# Binding a DUF433 domain with a helical minibinder

The surface this binder covers is built from loops and neighboring helices, with exposed hydrophobic side chains set among lysines, an arginine and a few acidic residues. It belongs to a DUF433 domain-containing protein from the Bacteroidota/Chlorobiota group, and the 88-residue minibinder lays two helices across it. Every structure and every verdict on binding here comes from computation, not experiment.

Target sequence: MEINWKKHIETNPKIMFGKPVIIGTRIPVDLILEKLSLGETTEQLLKSYPTLNKESIYACLAFASESVKNEVVTG

Starting binder: SIKRVERQIEDTKEMIEFNAEFMADYVKLYKDMMKAAAESKSKKDAALIKRNADSDFAKHRAENQLDHKMLIKRLKDLKAELKRLKNQ

Folding the sequences together gives this model.
């Protein structure tokens, strides 16, 4: 599945200081990523968040993948 | 400059308005999630949805309150700066 995350995620510096959100939902991308990291499945997320769809969840992962390409993790 | 500060004031006012709109949207999301939990036929699914609704709302409200306070202080500081620039 190829996802163009730019169709699903918006940033606006005047909104939440530029925090990425899923378009049409006001759900922050980092919230979805956190839920996944704690072991929630995409199916469980779709049950919890009626306004989400599978494409938007995968868009969060695609966004994170692109963001990580430019980071060096130390620690 | 005076015009730069005036623009920053207007931008900050707009951010305050957006922040308030998001709080209303978080209340609606909470209600929608609780409805989904009530309609769930699985007790396990209902419990998860309720936990997510409660924790999400608490986090969003706390962040929203902090952002609001920061934006109000920013607005106050900008207005004071504008007054100083106009008095030079």
């Amino acid at each position: 599945m190829e996802i163009n995350w730019k169709k699903h995620i918006e940033t606006n510096p005047k909104i939440m200081f530029g925090k990425p959100v899923i378009i049409g939902t006001r759900i922050p991308v980092d919230l979805i990523l956190e839920k996944l990291s704690l072991g929630e499945t995409t199916e469980q997320l779709l049950k919890s968040y009626p306004t989400l769809n599978k494409e938007s969840i995968y868009a969060c992962l695609a966004f994170a993948s692109e963001s990580v390409k430019n980071e060096v993790v130390t620690g | 400059s005076i015009k730069r500060v005036e623009r920053q004031i207007e931008d900050t006012k707009e951010m305050i308005e957006f922040n308030a709109e998001f709080m209303a949207d978080y209340v609606k999301l909470y209600k929608d999630m609780m409805k989904a939990a009530a309609e769930s036929k699985s007790k396990k699914d209902a419990a998860l949805i309720k936990r997510n609704a409660d924790s999400d709302f608490a986090k969003h409200r706390a962040e929203n309150q902090l952002d609001h306070k920061m934006l109000i202080k920013r607005l106050k500081d900008l207005k004071a700066e504008l007054k100083r620039l106009k008095n030079q």

Each design is made from, and compared with, the best one so far, called the template. Mutations are always in the binder.

1. Binder M33, in the first helix, rests against target S48 and Y49. What follows from M to T at position 33? The design is expected to be a much weaker binder, and no reliable bound arrangement emerges. Short, branched threonine probably cannot fill the space that flexible methionine occupies.

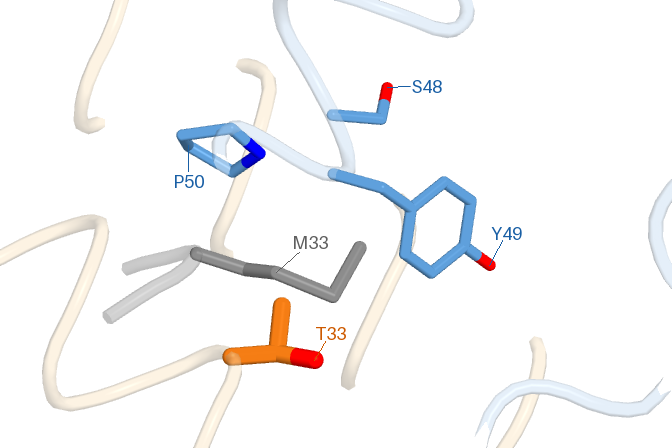
M to T at position 33 beside target S48, Y49 and P50, with the old side chain gray, the new one orange and target residues blue. Dashes in these pictures mark polar contacts in a single prediction; the text counts only contacts that most of the models share.

2. Binder E14 forms a salt bridge with target K14, while binder D56 pairs with target K35, touches L31 and hydrogen-bonds to Y49. How do E to K at position 14 and D to N at position 56 fare? A much weaker binder is expected, with no dependable placement on the target. Both mutations remove an acid facing a lysine, a plausible cost, though their shares cannot be separated.

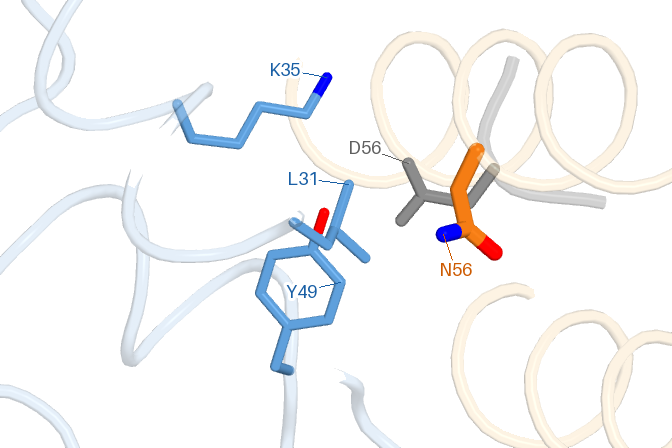
D to N at position 56, with target L31, K35 and Y49.

3. What happens with F to Q at position 22, L to S at position 48 and K to H at position 59? The phenylalanine lies against target I15, M16 and R26, the leucine against target E40 and Q44, and the lysine pairs with target E34. This design is expected to be a weaker binder. Its position on the target is uncertain, but lost hydrophobic surface and lost charge could both contribute.

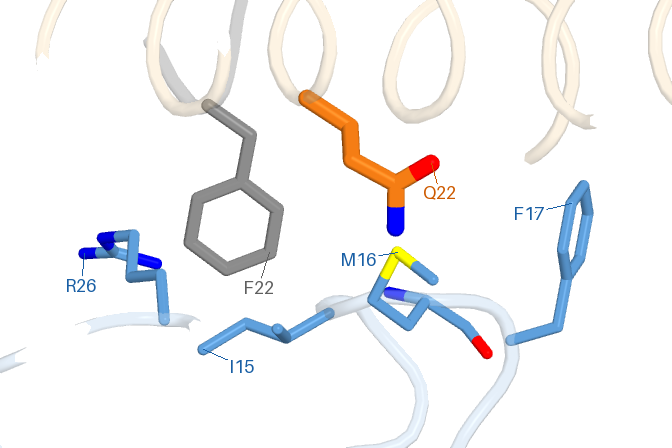
F to Q at position 22, with target I15, M16, F17 and R26.

4. Binder D56, in the second helix, sits among target L31, K35 and Y49. What does D to L at position 56 do alone? The prediction is a weaker binder, without a trustworthy bound structure. Leucine can form neither the salt bridge nor the side-chain hydrogen bond, which suggests that aspartate's polar contacts matter.

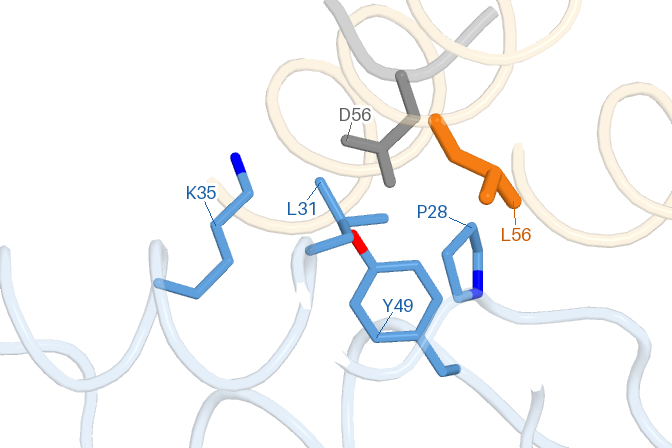
D to L at position 56, with target P28, L31, K35 and Y49.

5. Binder Y26 only grazes target M16, R26 and P28, and binder A36 hardly reaches target K47 and P50. What comes of Y to F at position 26 with A to R at position 36? The result is expected to be a stronger binder and becomes the template. Binder F26 settles against target P28, while R36 lies along target P50 and hydrogen-bonds to the K47 backbone. Binder F22 also gains target V21, and binder H60 gains target P28 and L31. Shedding a hydroxyl beside nonpolar residues and adding arginine's reach may both help.

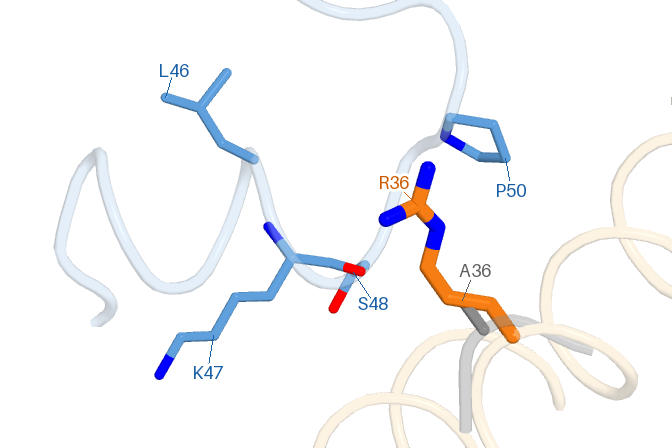
A to R at position 36, with target L46, K47, S48 and P50.

6. How does the template take D to E at position 45, N to T at position 52 and L to I at position 71? Binder D45 pairs with target K47, N52 hydrogen-bonds to target K35, E40 and S48, and L71 touches target F17. Conservative as they look, these mutations are expected to give a much weaker binder. No clear binding mode is found. Threonine may fail to sustain asparagine's hydrogen bonds, though any of the three could be responsible.

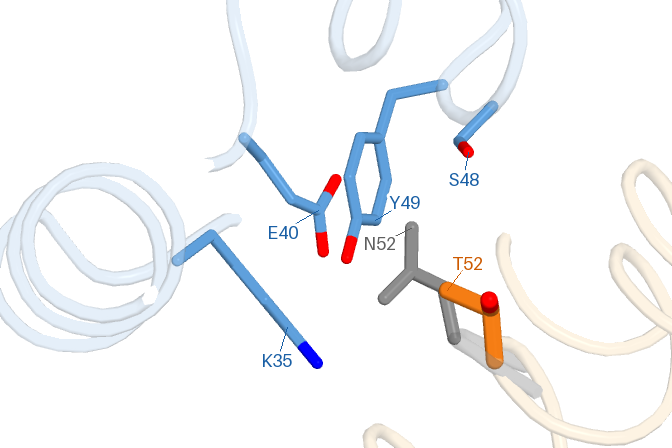
N to T at position 52, laid onto the earlier design's pose, with target K35, E40, S48 and Y49.

7. Binder M33 meets target S48 and Y49, and binder I49 meets target K47 and S48. What about M to Y at position 33 with I to L at position 49? A much weaker binder is predicted, and it cannot be placed with confidence. This stretch of the target may demand particular side-chain shapes, since neither a smaller nor a bulkier residue has fared well at position 33.

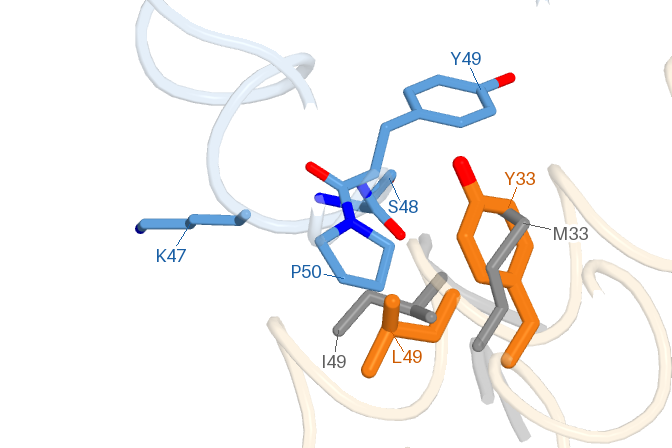
M to Y at position 33 and I to L at position 49, laid onto the earlier design's pose, with target K47, S48, Y49 and P50.

8. Binder D11 forms a salt bridge with target K14, and binder F18 covers target K14 and I15. Where do D to N at position 11 and F to T at position 18 lead? The design is expected to be a weaker binder. Both new residues merely brush their former partners, and binder F22 loses target V21. Less charge and less nonpolar bulk probably loosen the hold on this loop.

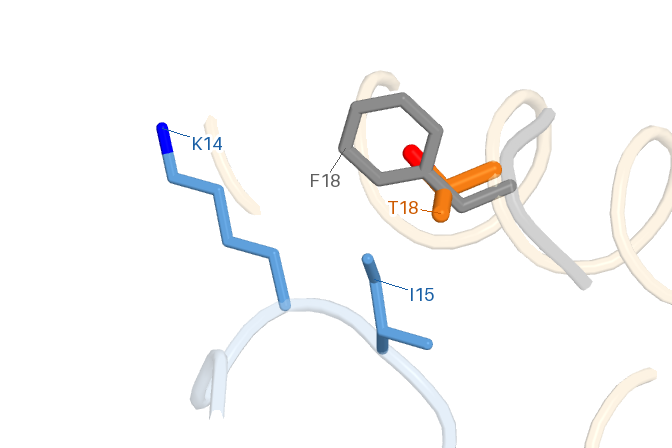
F to T at position 18, with target K14 and I15.

9. What results from F to M at position 22 and M to R at position 33? The old ring contacts target I15, M16, V21 and R26, and the old methionine contacts target S48 and Y49. The expectation is a much weaker binder, with no settled bound structure. Losing the ring, bringing a charge into a packed site, or both could account for it.

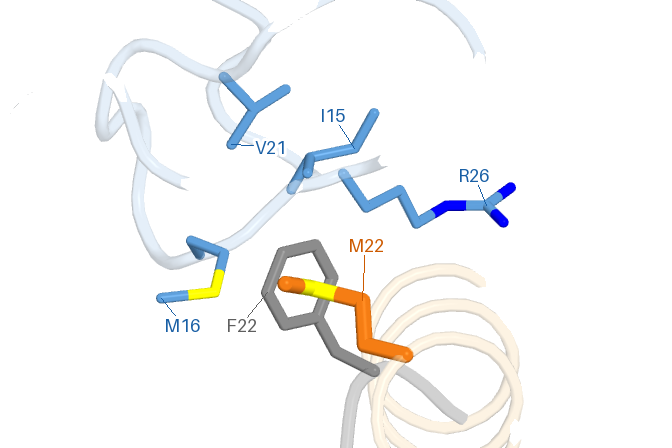
F to M at position 22, with target I15, M16, V21 and R26.

10. In the current template, binder D56 still contacts target L31, K35 and Y49. How does D to L at position 56 fare in this setting? It is again expected to make a weaker binder. Leucine packs against target L31 and Y49 but gives up the salt bridge and hydrogen bond. Binder N52 gains contacts with target S48 and Y49, while binder D11 loses target K14 and F22 loses target V21. Nonpolar packing seems a poor substitute for aspartate's polar bonds.

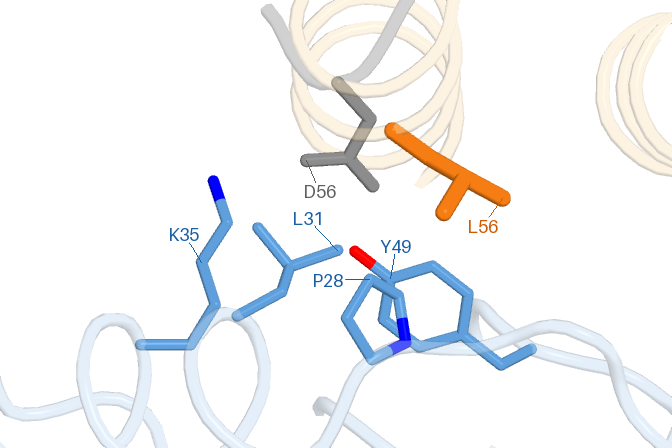
D to L at position 56, with target P28, L31, K35 and Y49.

11. Binder F22 spans target I15, M16, V21 and R26, and binder K59 pairs with target E34. What is the effect of F to L at position 22 with K to N at position 59? This design is expected to be a much weaker binder. The leucine keeps only target R26, the asparagine finds no lasting partner, and binder E14 loses its salt bridge to target K14. Both replacements appear too short for their jobs.

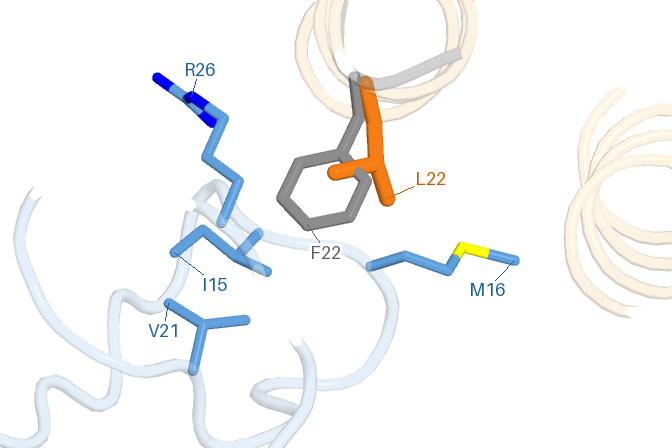
F to L at position 22, with target I15, M16, V21 and R26.

12. Binder H60, in the second helix, lies against target P28 and L31. What does H to M at position 60 bring? A much stronger binder is expected, and it becomes the template. Methionine contacts target P28, which binder F26 relinquishes. Binder N19 gains a hydrogen bond to the target K14 backbone, and binder L29 packs against target I27. A nonpolar side chain probably suits this hydrophobic patch better than polar histidine.

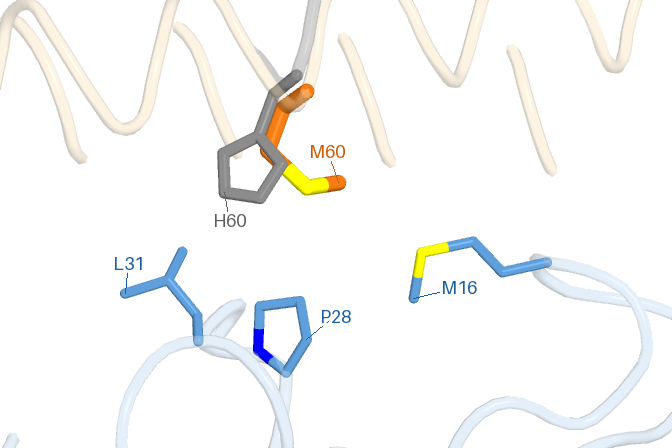
H to M at position 60, with target M16, P28 and L31.

13. Binder L29 touches target I27 and P50. How does L to F at position 29 compare? Predicted binding is about the same, so the template stays. The ring reaches target I27 and Y49, and binder R36 adds a hydrogen bond to the target S48 backbone. However, binder I49 and D56 lose packing against target S48 and Y49, respectively, and binder E63 nears the like-charged target D30. Gains and losses seem to cancel.

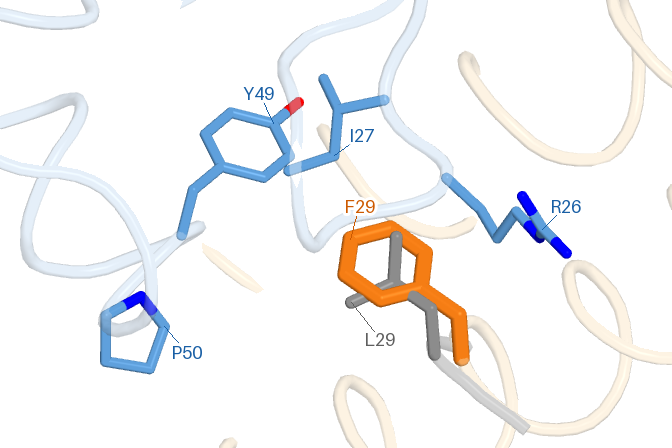
L to F at position 29, with target R26, I27, Y49 and P50.

14. Binder L48 leans on target Q44, and binder I49 on target K47 and S48. What follows from L to S at position 48 and I to H at position 49? The pair is expected to produce a much weaker binder. Serine makes no consistent contact, and histidine only skims target K47. Binder D45 loses its packing there, N19 loses its hydrogen bond to the target backbone, and L29 trades target P50 for Y49. The hydrophobic pair probably helps seat the second helix.

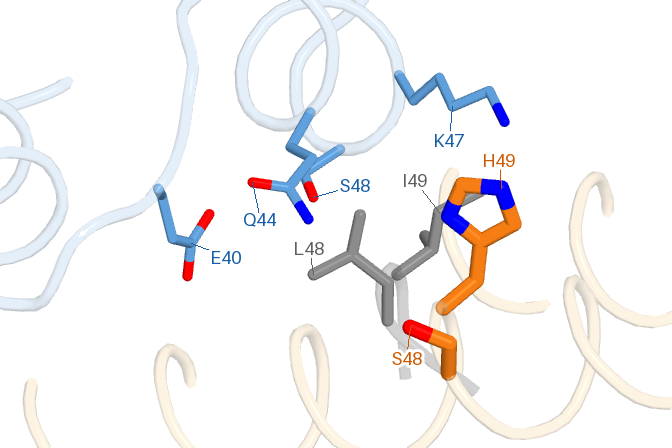
I to H at position 49 and L to S at position 48, with target E40, Q44, K47 and S48.

15. Binder F18 covers target K14 and I15, and binder F26 now touches target L31. What do F to L at position 18 and F to W at position 26 do? Expected binding is essentially unchanged, and neither is kept. Leucine retains both partners, and binder E14 adds packing against target K14. Tryptophan contacts target R26, I27 and L31 and hydrogen-bonds to that arginine's backbone. The contacts do not explain why these additions bring no gain.

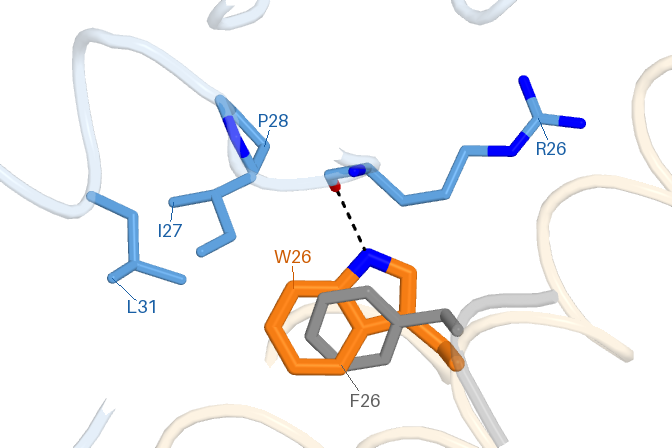
F to W at position 26, with target R26, I27, P28 and L31.

16. Binder D32 scarcely reaches target P50. What changes with D to M at position 32? The design is expected to bind about as well as the template, which stays. Methionine packs against target P50, and binder R36 gains a hydrogen bond to the target L46 backbone, but these contacts apparently add little by themselves.

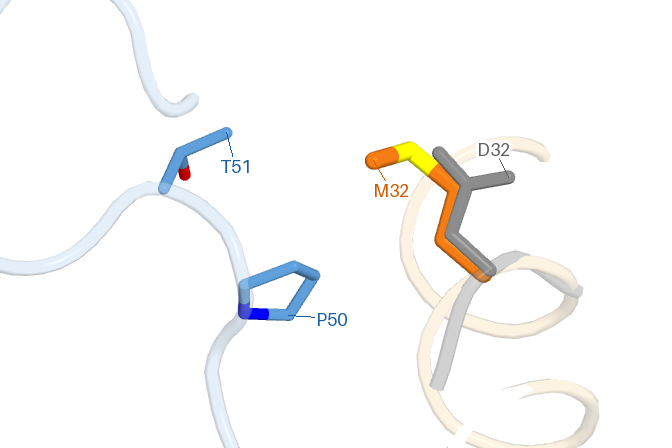
D to M at position 32, with target P50 and T51.

17. Binder V5, early in the first helix, has no persistent contact with the target. What does V to T at position 5 do? An equally strong binder, more or less, is predicted, and the template is retained. Threonine also stays clear of the target, the likely reason for the indifference.

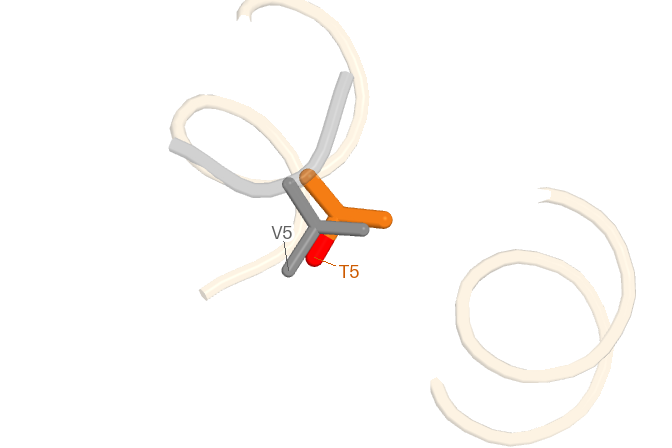
V to T at position 5, with no target residue close enough to be drawn.

18. What comes of F to L at position 18, D to M at position 32 and M to I at position 60? Beforehand, binder F18 covers target K14 and I15, D32 grazes target P50, and M60 touches target P28. This design is expected to be a stronger binder and becomes the template. Binder L18 keeps the same partners, M32 packs against target P50, and I60 reaches both target P28 and L31. Binder E14 and N19 add packing against target K14 and I15, respectively, and R36 hydrogen-bonds to the target L46 backbone. Isoleucine's fit is a tempting explanation, since the other mutations appear in neutral designs, but it is never tested alone.

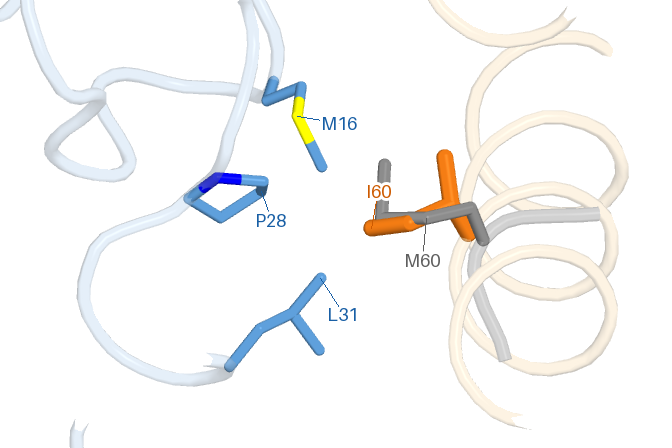
M to I at position 60, with target M16, P28 and L31.

Design 18 is the best overall and is expected to be a much stronger binder than the start. It differs from the start by carrying L18, F26, M32, R36 and I60.

Final binder: SIKRVERQIEDTKEMIELNAEFMADFVKLYKMMMKRAAESKSKKDAALIKRNADSDFAKIRAENQLDHKMLIKRLKDLKAELKRLKNQ

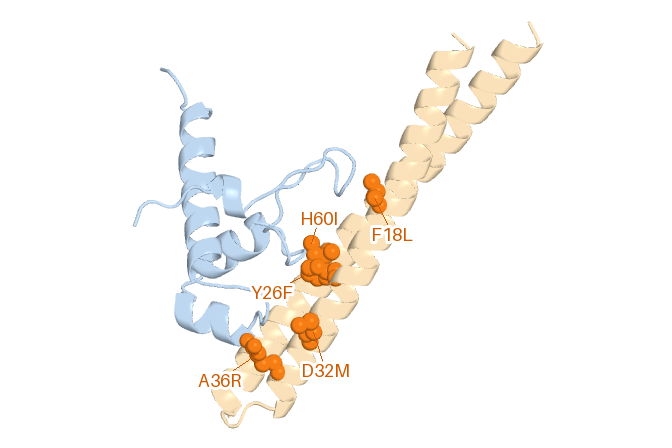
The whole final complex, with the target pale blue, the binder pale orange and side chains that differ from the start as orange spheres.

Against this target, the predictions favor a hydrophobic center with well-matched shapes. That means binder F22 against target I15, M16, V21 and R26, binder M33 against target S48 and Y49, and methionine or isoleucine at position 60 against target P28. Binder L48 and I49 appear to support the second helix. There is more latitude at binder positions 18 and 29, which accept leucine or phenylalanine, and at 26, which accepts phenylalanine or tryptophan.

Around that center, the favored designs complement the target's polar groups. Binder D11 and E14 face target K14, D45 faces target K47, and K59 faces target D30 and E34. Binder N52 and D56 engage target K35 and its neighbors, while R36 reaches the target backbone at L46 and K47. The clearest things to avoid are threonine at position 33, leucine at 56 and histidine at 60, each judged by a single mutation. Combined mutations also argue, less directly, against removing the ring at 22, replacing N52, or putting polar side chains at 18, 48 and 49.